The binder covered a surface of uridine kinase, from Actinomycetes, made of short stretches of helix, the loops beside them and parts of nearby strands. Nonpolar side chains lay among exposed backbone groups there, with several acidic residues and a few arginines around them. The binder was a 63-residue miniprotein that laid two helices across this surface.

Target sequence: MDFRELADLVLARRAAADRPIVVGISGYGGSGKSTLARALVEALPDAVRMRGDDFLDPYRSHRHSPDWDGVERERLVAEVLLPFREERPSEFRRFDWDAGALADPKPVPRADVMVVDLVGLFHPDALPALDLTVWCDVDLETATGRGRERDRAAGRDHDQLWAEVWEPNERAFDTAFAPREVAEVRFPTA

Starting binder sequence: MEESEEEKKEKFERLAKKMFYLLRKYARYLKKKKEKDGLTDEEVRKLFIAYAEFLLKKIERSL

Computed backbone of the complex, before any changes:
Amino acid sequence: MDFRELADLVLARRAAADRPIVVGISGYGGSGKSTLARALVEALPDAVRMRGDDFLDPYRSHRHSPDWDGVERERLVAEVLLPFREERPSEFRRFDWDAGALADPKPVPRADVMVVDLVGLFHPDALPALDLTVWCDVDLETATGRGRERDRAAGRDHDQLWAEVWEPNERAFDTAFAPREVAEVRFPTA
Amino acid sequence: MEESEEEKKEKFERLAKKMFYLLRKYARYLKKKKEKDGLTDEEVRKLFIAYAEFLLKKIERSL
Repeated sequence: MDFRELADLVLARRAAADRPIVVGISGYGGSGKSTLARALVEALPDAVRMRGDDFLDPYRSHRHSPDWDGVERERLVAEVLLPFREERPSEFRRFDWDAGALADPKPVPRADVMVVDLVGLFHPDALPALDLTVWCDVDLETATGRGRERDRAAGRDHDQLWAEVWEPNERAFDTAFAPREVAEVRFPTA
Repeated sequence: MEESEEEKKEKFERLAKKMFYLLRKYARYLKKKKEKDGLTDEEVRKLFIAYAEFLLKKIERSL
């Protein structure tokens, strides 16, 4: 499946649902989730992006966690995804990583399509709220290498976090929840 | 070229076997979550059913 086919699938899914839909994009850290999410939103006539890192706890994400429990999936579903799909007003608080705390509430935007890109998204607690699931199909070694290089280029020394926390978390999450296999679409982001 | 009836049967059996495996793991996860988060039995059943419905829909689209 190429990008044009993916965009067409999203539009077909929106039309069939006859309500706002949520497209979930997941994959390993460094697999190109944010790039794909932005491209998809730009290609669609009425779409918004929900940055998944807004729901990633900066403290818990820096510790080993087999289920990626630093991803606040329950809050994302309850405050954002379900209200969006149901066209109900809602507010959400993003994690402000500089402050180490939740920011002030902001309204959930309205659109035909919401694209959310997040590690650990394809977990049973979130999957029922997703209308289309897209896995960025880059292997863990390649994705991790890209992520480490990106952090170094941005002046962030995260090599130890990648090696000791994030890569092991991804392996544990694969074993526990099989996110690539449960995804409807596997999209090559290389 | 359409799949044979034998190929469809084998595909369904593989997908169903995977679904049962995933649901069993989720049931164990929910037992721990119920204790940790103080969920009611009704809340646990709703979560389990929602995931089962997701997996069934995925199988349906694959056939």

Nothing was measured in the laboratory: every structure was computed, and each outcome reflects how a predictive model judged the interface. All mutations were in the binder, and each design was built on, and compared with, the best design so far, initially the starting sequence.

## Design 1: L22W

With L22W, the design ranked about the same as the start. The leucine, on the binder's first helix, had only grazed the target's F177 and V182, whereas the larger tryptophan rested against F177 and A178. The position evidently had room for a big ring, but filling it brought no clear gain, and the mutation was set aside.

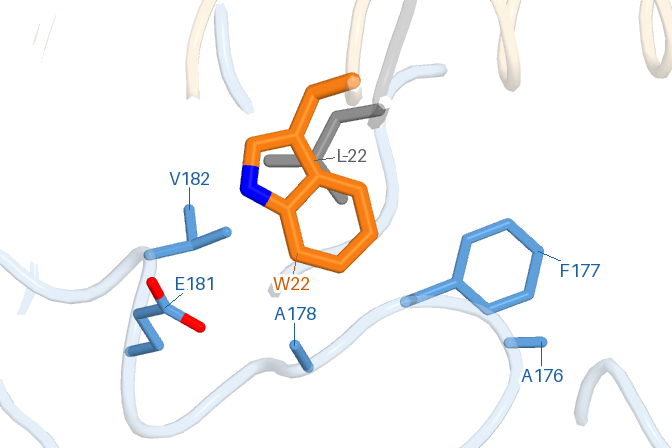
L22W near the target's F177, A178 and V182, with the old side chain in gray, the new one in orange and target residues in blue. Only one of the repeated predictions is pictured each time, with dashes for its possible hydrogen bonds; the text counts only contacts that most of the models share.

## Design 2: D37Y

D37Y left the prediction essentially level and was not kept. The aspartate, further along the first helix, had sat close to the like-charged E74 of the target. Tyrosine removed that pairing but found no lasting contact of its own, which suggests that the repulsion had cost little.

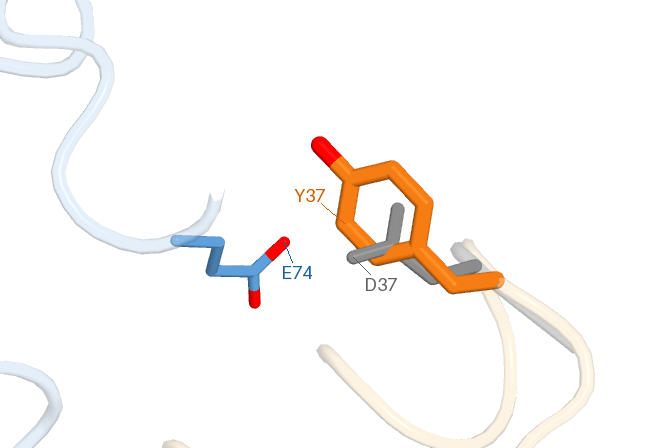
D37Y and the target's E74.

## Design 3: Y26D

The Y26D design came out behind in the prediction. The tyrosine, on the first helix, had lain against the target's P124 and hydrogen-bonded to D125. With aspartate, the model could not place the binder reliably. A short acid probably lost the ring's cover of the proline while bringing negative charge toward an acidic loop.

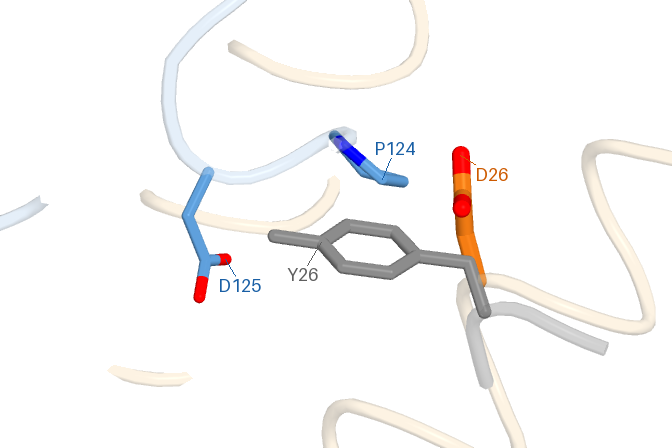
Y26D laid onto the earlier design's pose, beside the target's P124 and D125.

## Design 4: F54G

F54G made the binder far less likely to bind, by the model. The phenylalanine, on the second helix, had pressed against the target's L127 and T133, and no dependable pose remained without it. Glycine has no side chain to cover that patch and also tends to destabilize helices, so both effects may have contributed.

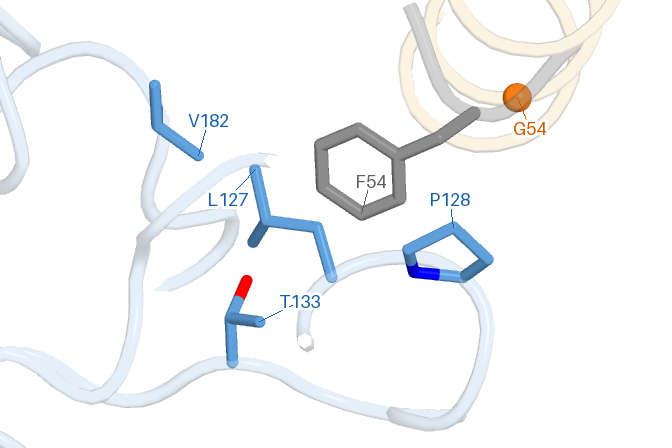
F54G with the target's L127, P128, T133 and V182.

## Design 5: K25G, Y26H, F54W, R61S

Together, K25G, Y26H, F54W and R61S ranked far worse. Besides altering the rings at 26 and 54, they removed the hydrogen bonds from K25 to the backbone of the target's T175 and A176, and the salt bridge from R61 to the target's E184. The binder's placement became uncertain, and no single mutation could be blamed.

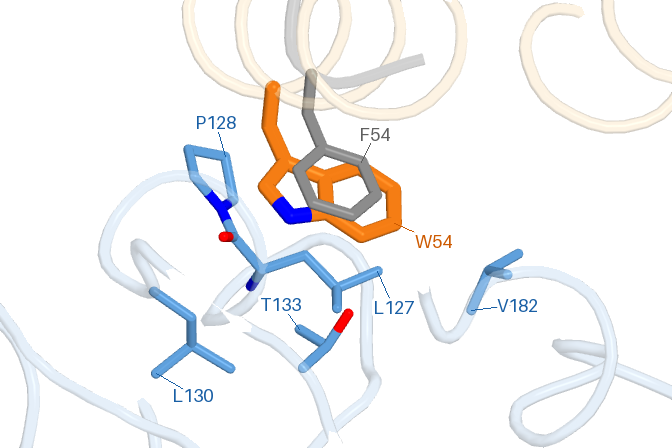
F54W laid onto the earlier design's pose, among the target's L127, P128, L130, T133 and V182.

## Design 6: K33Y

K33Y ranked worse than the starting design. From the first helix, the lysine had formed salt bridges with the target's E74 and D125. The tyrosine variant had no well-defined pose, consistent with this acidic pair favoring a positive partner over a neutral ring.

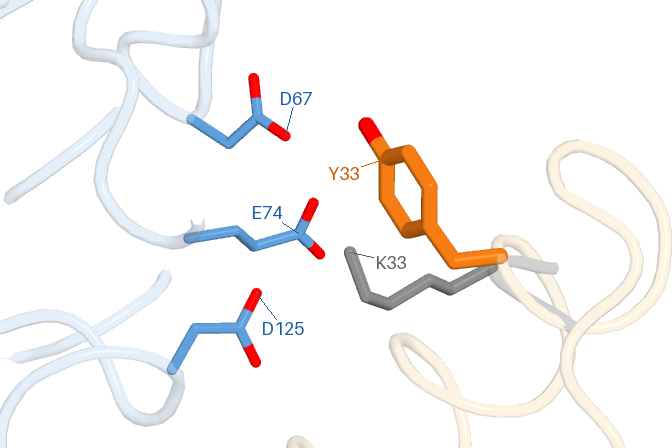
K33Y laid onto the earlier design's pose, near the target's D67, E74 and D125.

## Design 7: K18H

The prediction scarcely moved with K18H. The lysine, early in the first helix, had made a salt bridge with the target's E181, and histidine simply leaned against the same residue. That ion pair appeared dispensable, as exposed ones often are, but the exchange offered no advantage and K18 stayed.

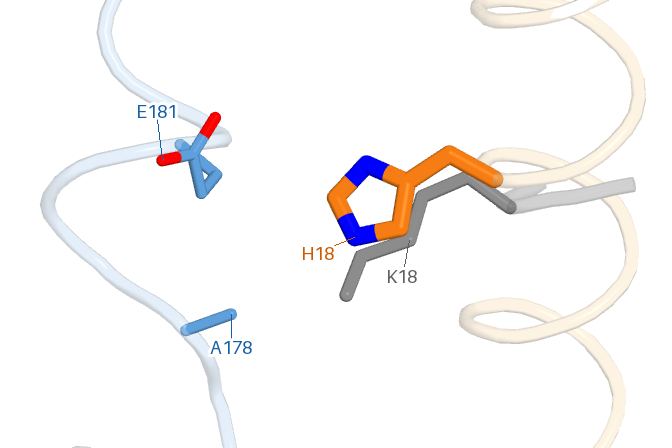
K18H beside the target's A178 and E181.

## Design 8: F54I

The F54I design fell far behind in the prediction. Where phenylalanine had met the target's L127 and T133, isoleucine gave no trustworthy arrangement. Being hydrophobic was apparently not enough: a shorter side chain, branched near the backbone, may have lacked the ring's reach and flat face.

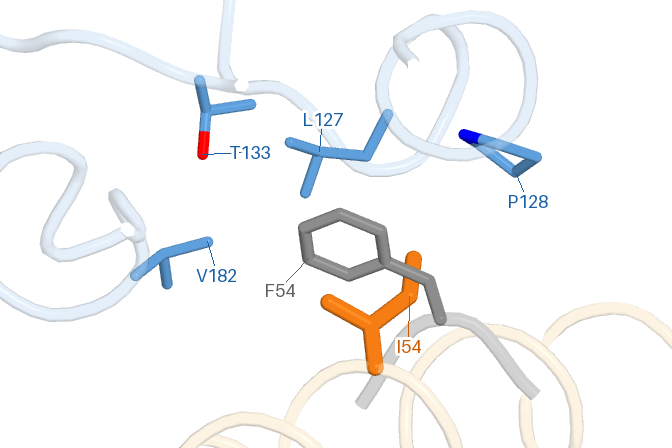
F54I with the target's L127, P128, T133 and V182.

## Design 9: F54H

By the model, F54H was less likely to bind, though the drop was smaller than with glycine or isoleucine. The pose was again unresolved. Histidine may have preserved some of phenylalanine's flat shape, while being too small and polar to replace it against the target's L127 and T133.

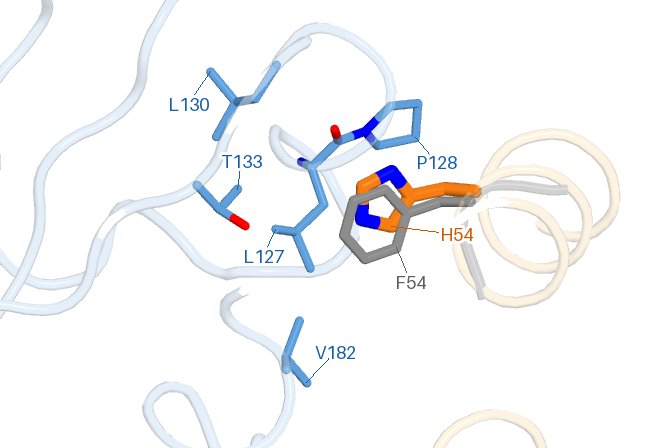
F54H among the target's L127, P128, L130, T133 and V182.

## Design 10: K25E

K25E also ranked worse. The lysine, on the first helix, had touched the target's A176 and hydrogen-bonded to the backbone of T175 and A176. Backbone carbonyls accept hydrogen bonds, which lysine can donate and a charged glutamate cannot. That mismatch may explain why the model no longer settled on a pose.

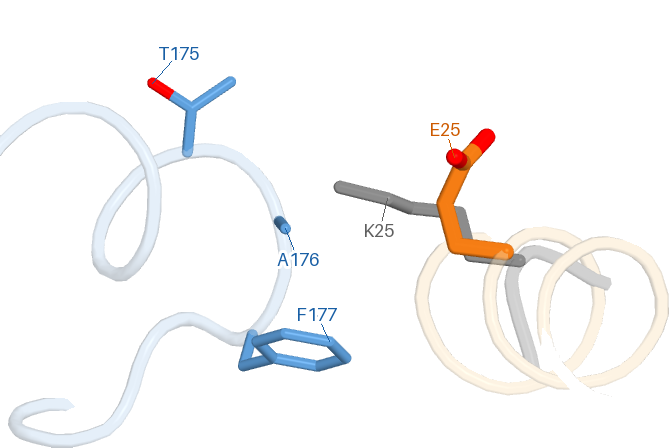
K25E near the target's T175, A176 and F177.

## Design 11: L22F, K25D, Y26F, K58G

The combination of L22F, K25D, Y26F and K58G came out far behind. It enlarged position 22, made position 25 acidic and took away the hydroxyl that Y26 had offered the target's D125. On the second helix, it removed the lysine that had touched the target's V182 and bonded to the backbone of E181. No convincing complex emerged, possibly because several hydrogen-bond donors vanished at once.

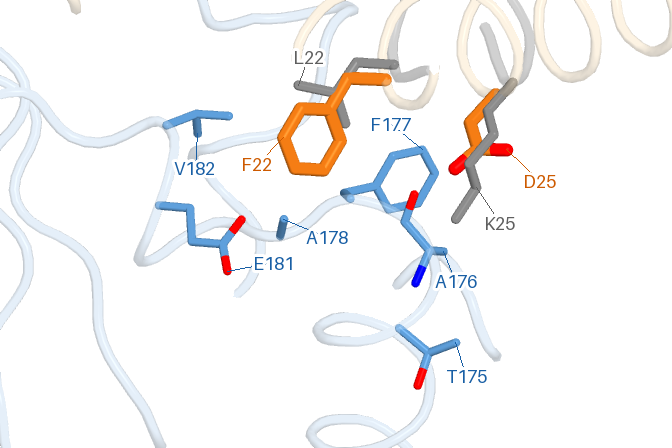
K25D and L22F laid onto the earlier design's pose, along the target's T175 to A178, E181 and V182.

## Design 12: K33P, D37G, F54V, R61N

Carrying K33P, D37G, F54V and R61N, the binder was much less likely to bind, by the model, and its position was left in doubt. The salt-bridging side chains at 33 and 61 were gone, as was the ring that had met the target's L127. Proline and glycine could also have disturbed the first helix, so the causes could not be separated.

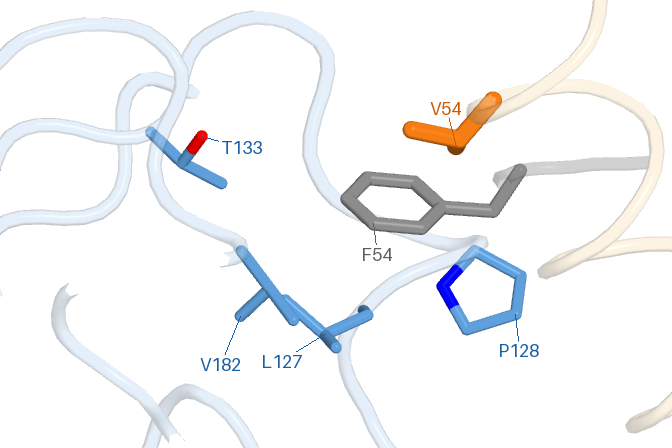
F54V laid onto the earlier design's pose, by the target's L127, P128, T133 and V182.

## Design 13: Y21D, Y51Q, F54Y, R61G

Y21D, Y51Q, F54Y and R61G together ranked far worse, with no reliable pose. Y21 had made no regular contact, but Y51, on the second helix, had covered the target's P124 and L127. Making both 51 and 54 more polar plausibly spoiled the nonpolar packing, although the loss of R61 could also have mattered.

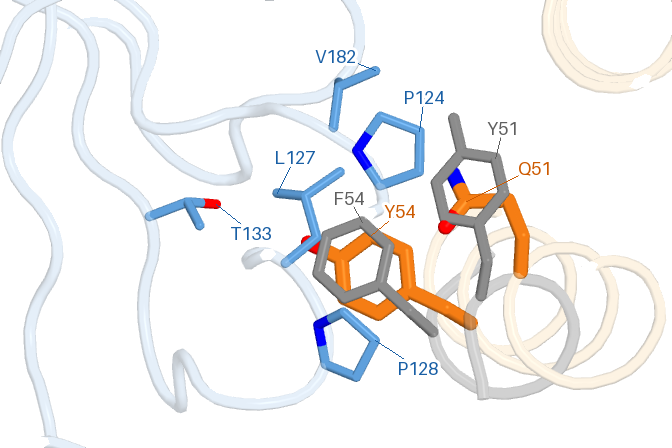
F54Y and Y51Q with the target's P124, L127, P128, T133 and V182.

## Design 14: L47R

L47R came out far ahead in the prediction and became the best design so far. The leucine, on the second helix, had made no lasting contact with the target. Arginine formed salt bridges with the target's E74 and D125, its long side chain and broad charged tip apparently well suited to spanning both acids. Meanwhile, the binder's K33 gave up its bridge to D125, and its D37 no longer lay near E74.

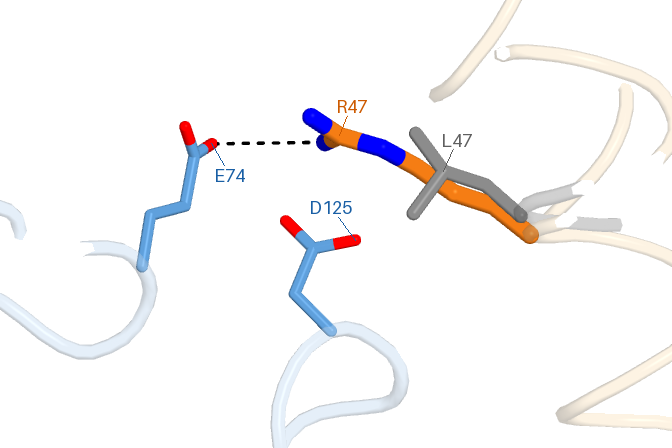
L47R and the target's E74 and D125.

## Design 15: Y21E, L22W, K32E, K58R

Added to the R47 design, Y21E, L22W, K32E and K58R ranked better, and all four were carried forward. Positions 21 and 32 had no steady contact before or after. At 22, leucine had by then been touching the target's V182, and tryptophan extended this to A178 and E181.

At 58, lysine had bonded to the backbone of the target's E181 and touched V182. Arginine, with more hydrogen-bond donors, reached the backbone of E181, V182 and A183 and lay against E184, though close to the like-charged R186. The binder's K25 lost its packing against A176. The new backbone bonds were a plausible source of the gain, but K58R was never tested alone, and L22W alone had been neutral in the starting design.

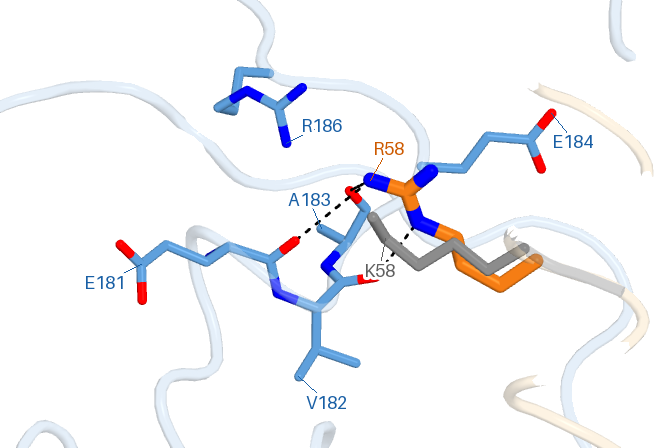
K58R beside the target's E181, V182, A183, E184 and R186.

## Design 16: Y26D, Y29K, R47T, R61Y

With Y26D, Y29K, R47T and R61Y, the design fell far behind the best design so far and could not be positioned with confidence. Y29, on the first helix, had been hydrogen-bonding to the target's D67 and H123 and packing against both, as well as F177. The design lost that ring, the Y26 ring and the R47 salt bridges, and replaced an arginine lying against the target's R13. Earlier results made the losses at 26 and 47 likely contributors.

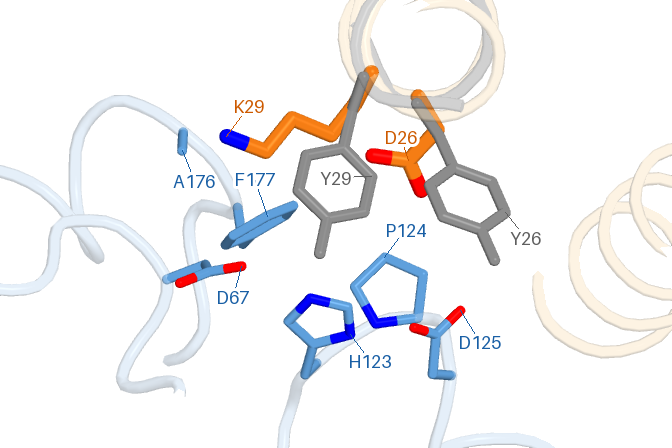
Y29K and Y26D laid onto the earlier design's pose, near the target's D67, H123, P124, D125 and F177.

## Design 17: F54L

F54L ranked far worse than the best design so far. Phenylalanine had by then been touching the target's L127, P128, T133 and V182, whereas leucine reached only L127. The binder's R58 and R61 also lost their packing against E184 and R13, respectively. The ring thus seemed to tie several parts of the target surface together and help seat the rest of its helix.

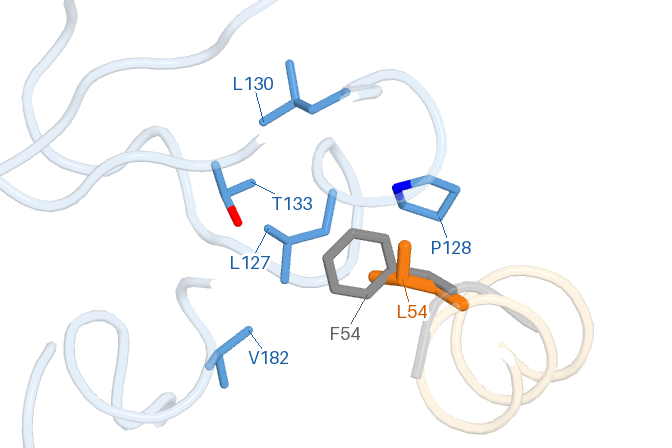
F54L among the target's L127, P128, L130, T133 and V182.

## Design 18: M19A

M19A made no appreciable difference to the ranking, and methionine was retained. Neither side chain at this first-helix position had a persistent contact with the target, which fitted the neutral result.

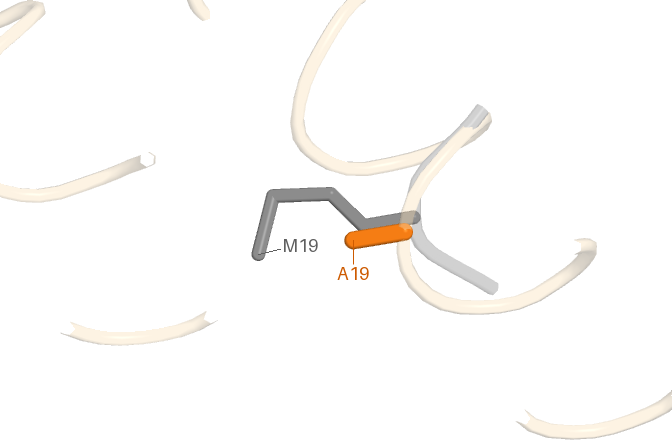
M19A, with no target residue close enough to be drawn.

## What the predictions favored

Design 15 was the best overall, carrying Y21E, L22W, K32E, L47R and K58R. It ranked far better than the start, with a confidently predicted interface.

Final binder sequence: MEESEEEKKEKFERLAKKMFEWLRKYARYLKEKKEKDGLTDEEVRKRFIAYAEFLLKRIERSL

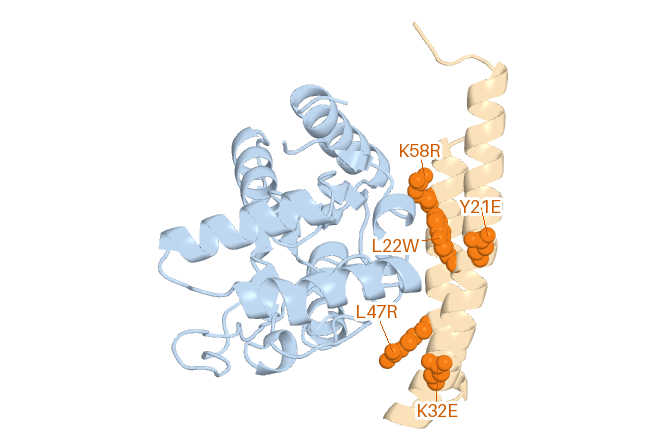
The whole final complex, with the target in pale blue, the binder in pale orange and side chains that differ from the start as orange spheres.

The predictions favored a nonpolar center, with phenylalanine at binder position 54 against the target's L127, P128, T133 and V182. Every single replacement tried there, whether glycine, isoleucine, histidine or leucine, ranked worse. Beside it, the binder's A50 and Y51 covered P128, P124 and L127, while Y26 and Y29 combined ring packing with hydrogen bonds around D67 and the H123 to D125 loop. Of these four, only Y26 was tested alone.

Around that center, the model favored long, positive side chains. Arginine at 47, pairing with the target's E74 and D125, gave the clearest gain. Lysine at 25 supplied a donor to the backbone at T175, and arginine at 58 did so along E181 to A183, though its benefit, like that of W22, was not isolated. Binder positions 18, 19, 22 and 37 tolerated the single changes tried. The predictions argued against acids at 25 or 26, against removing the positive charge facing E74 and D125, and against giving up the phenylalanine ring at 54.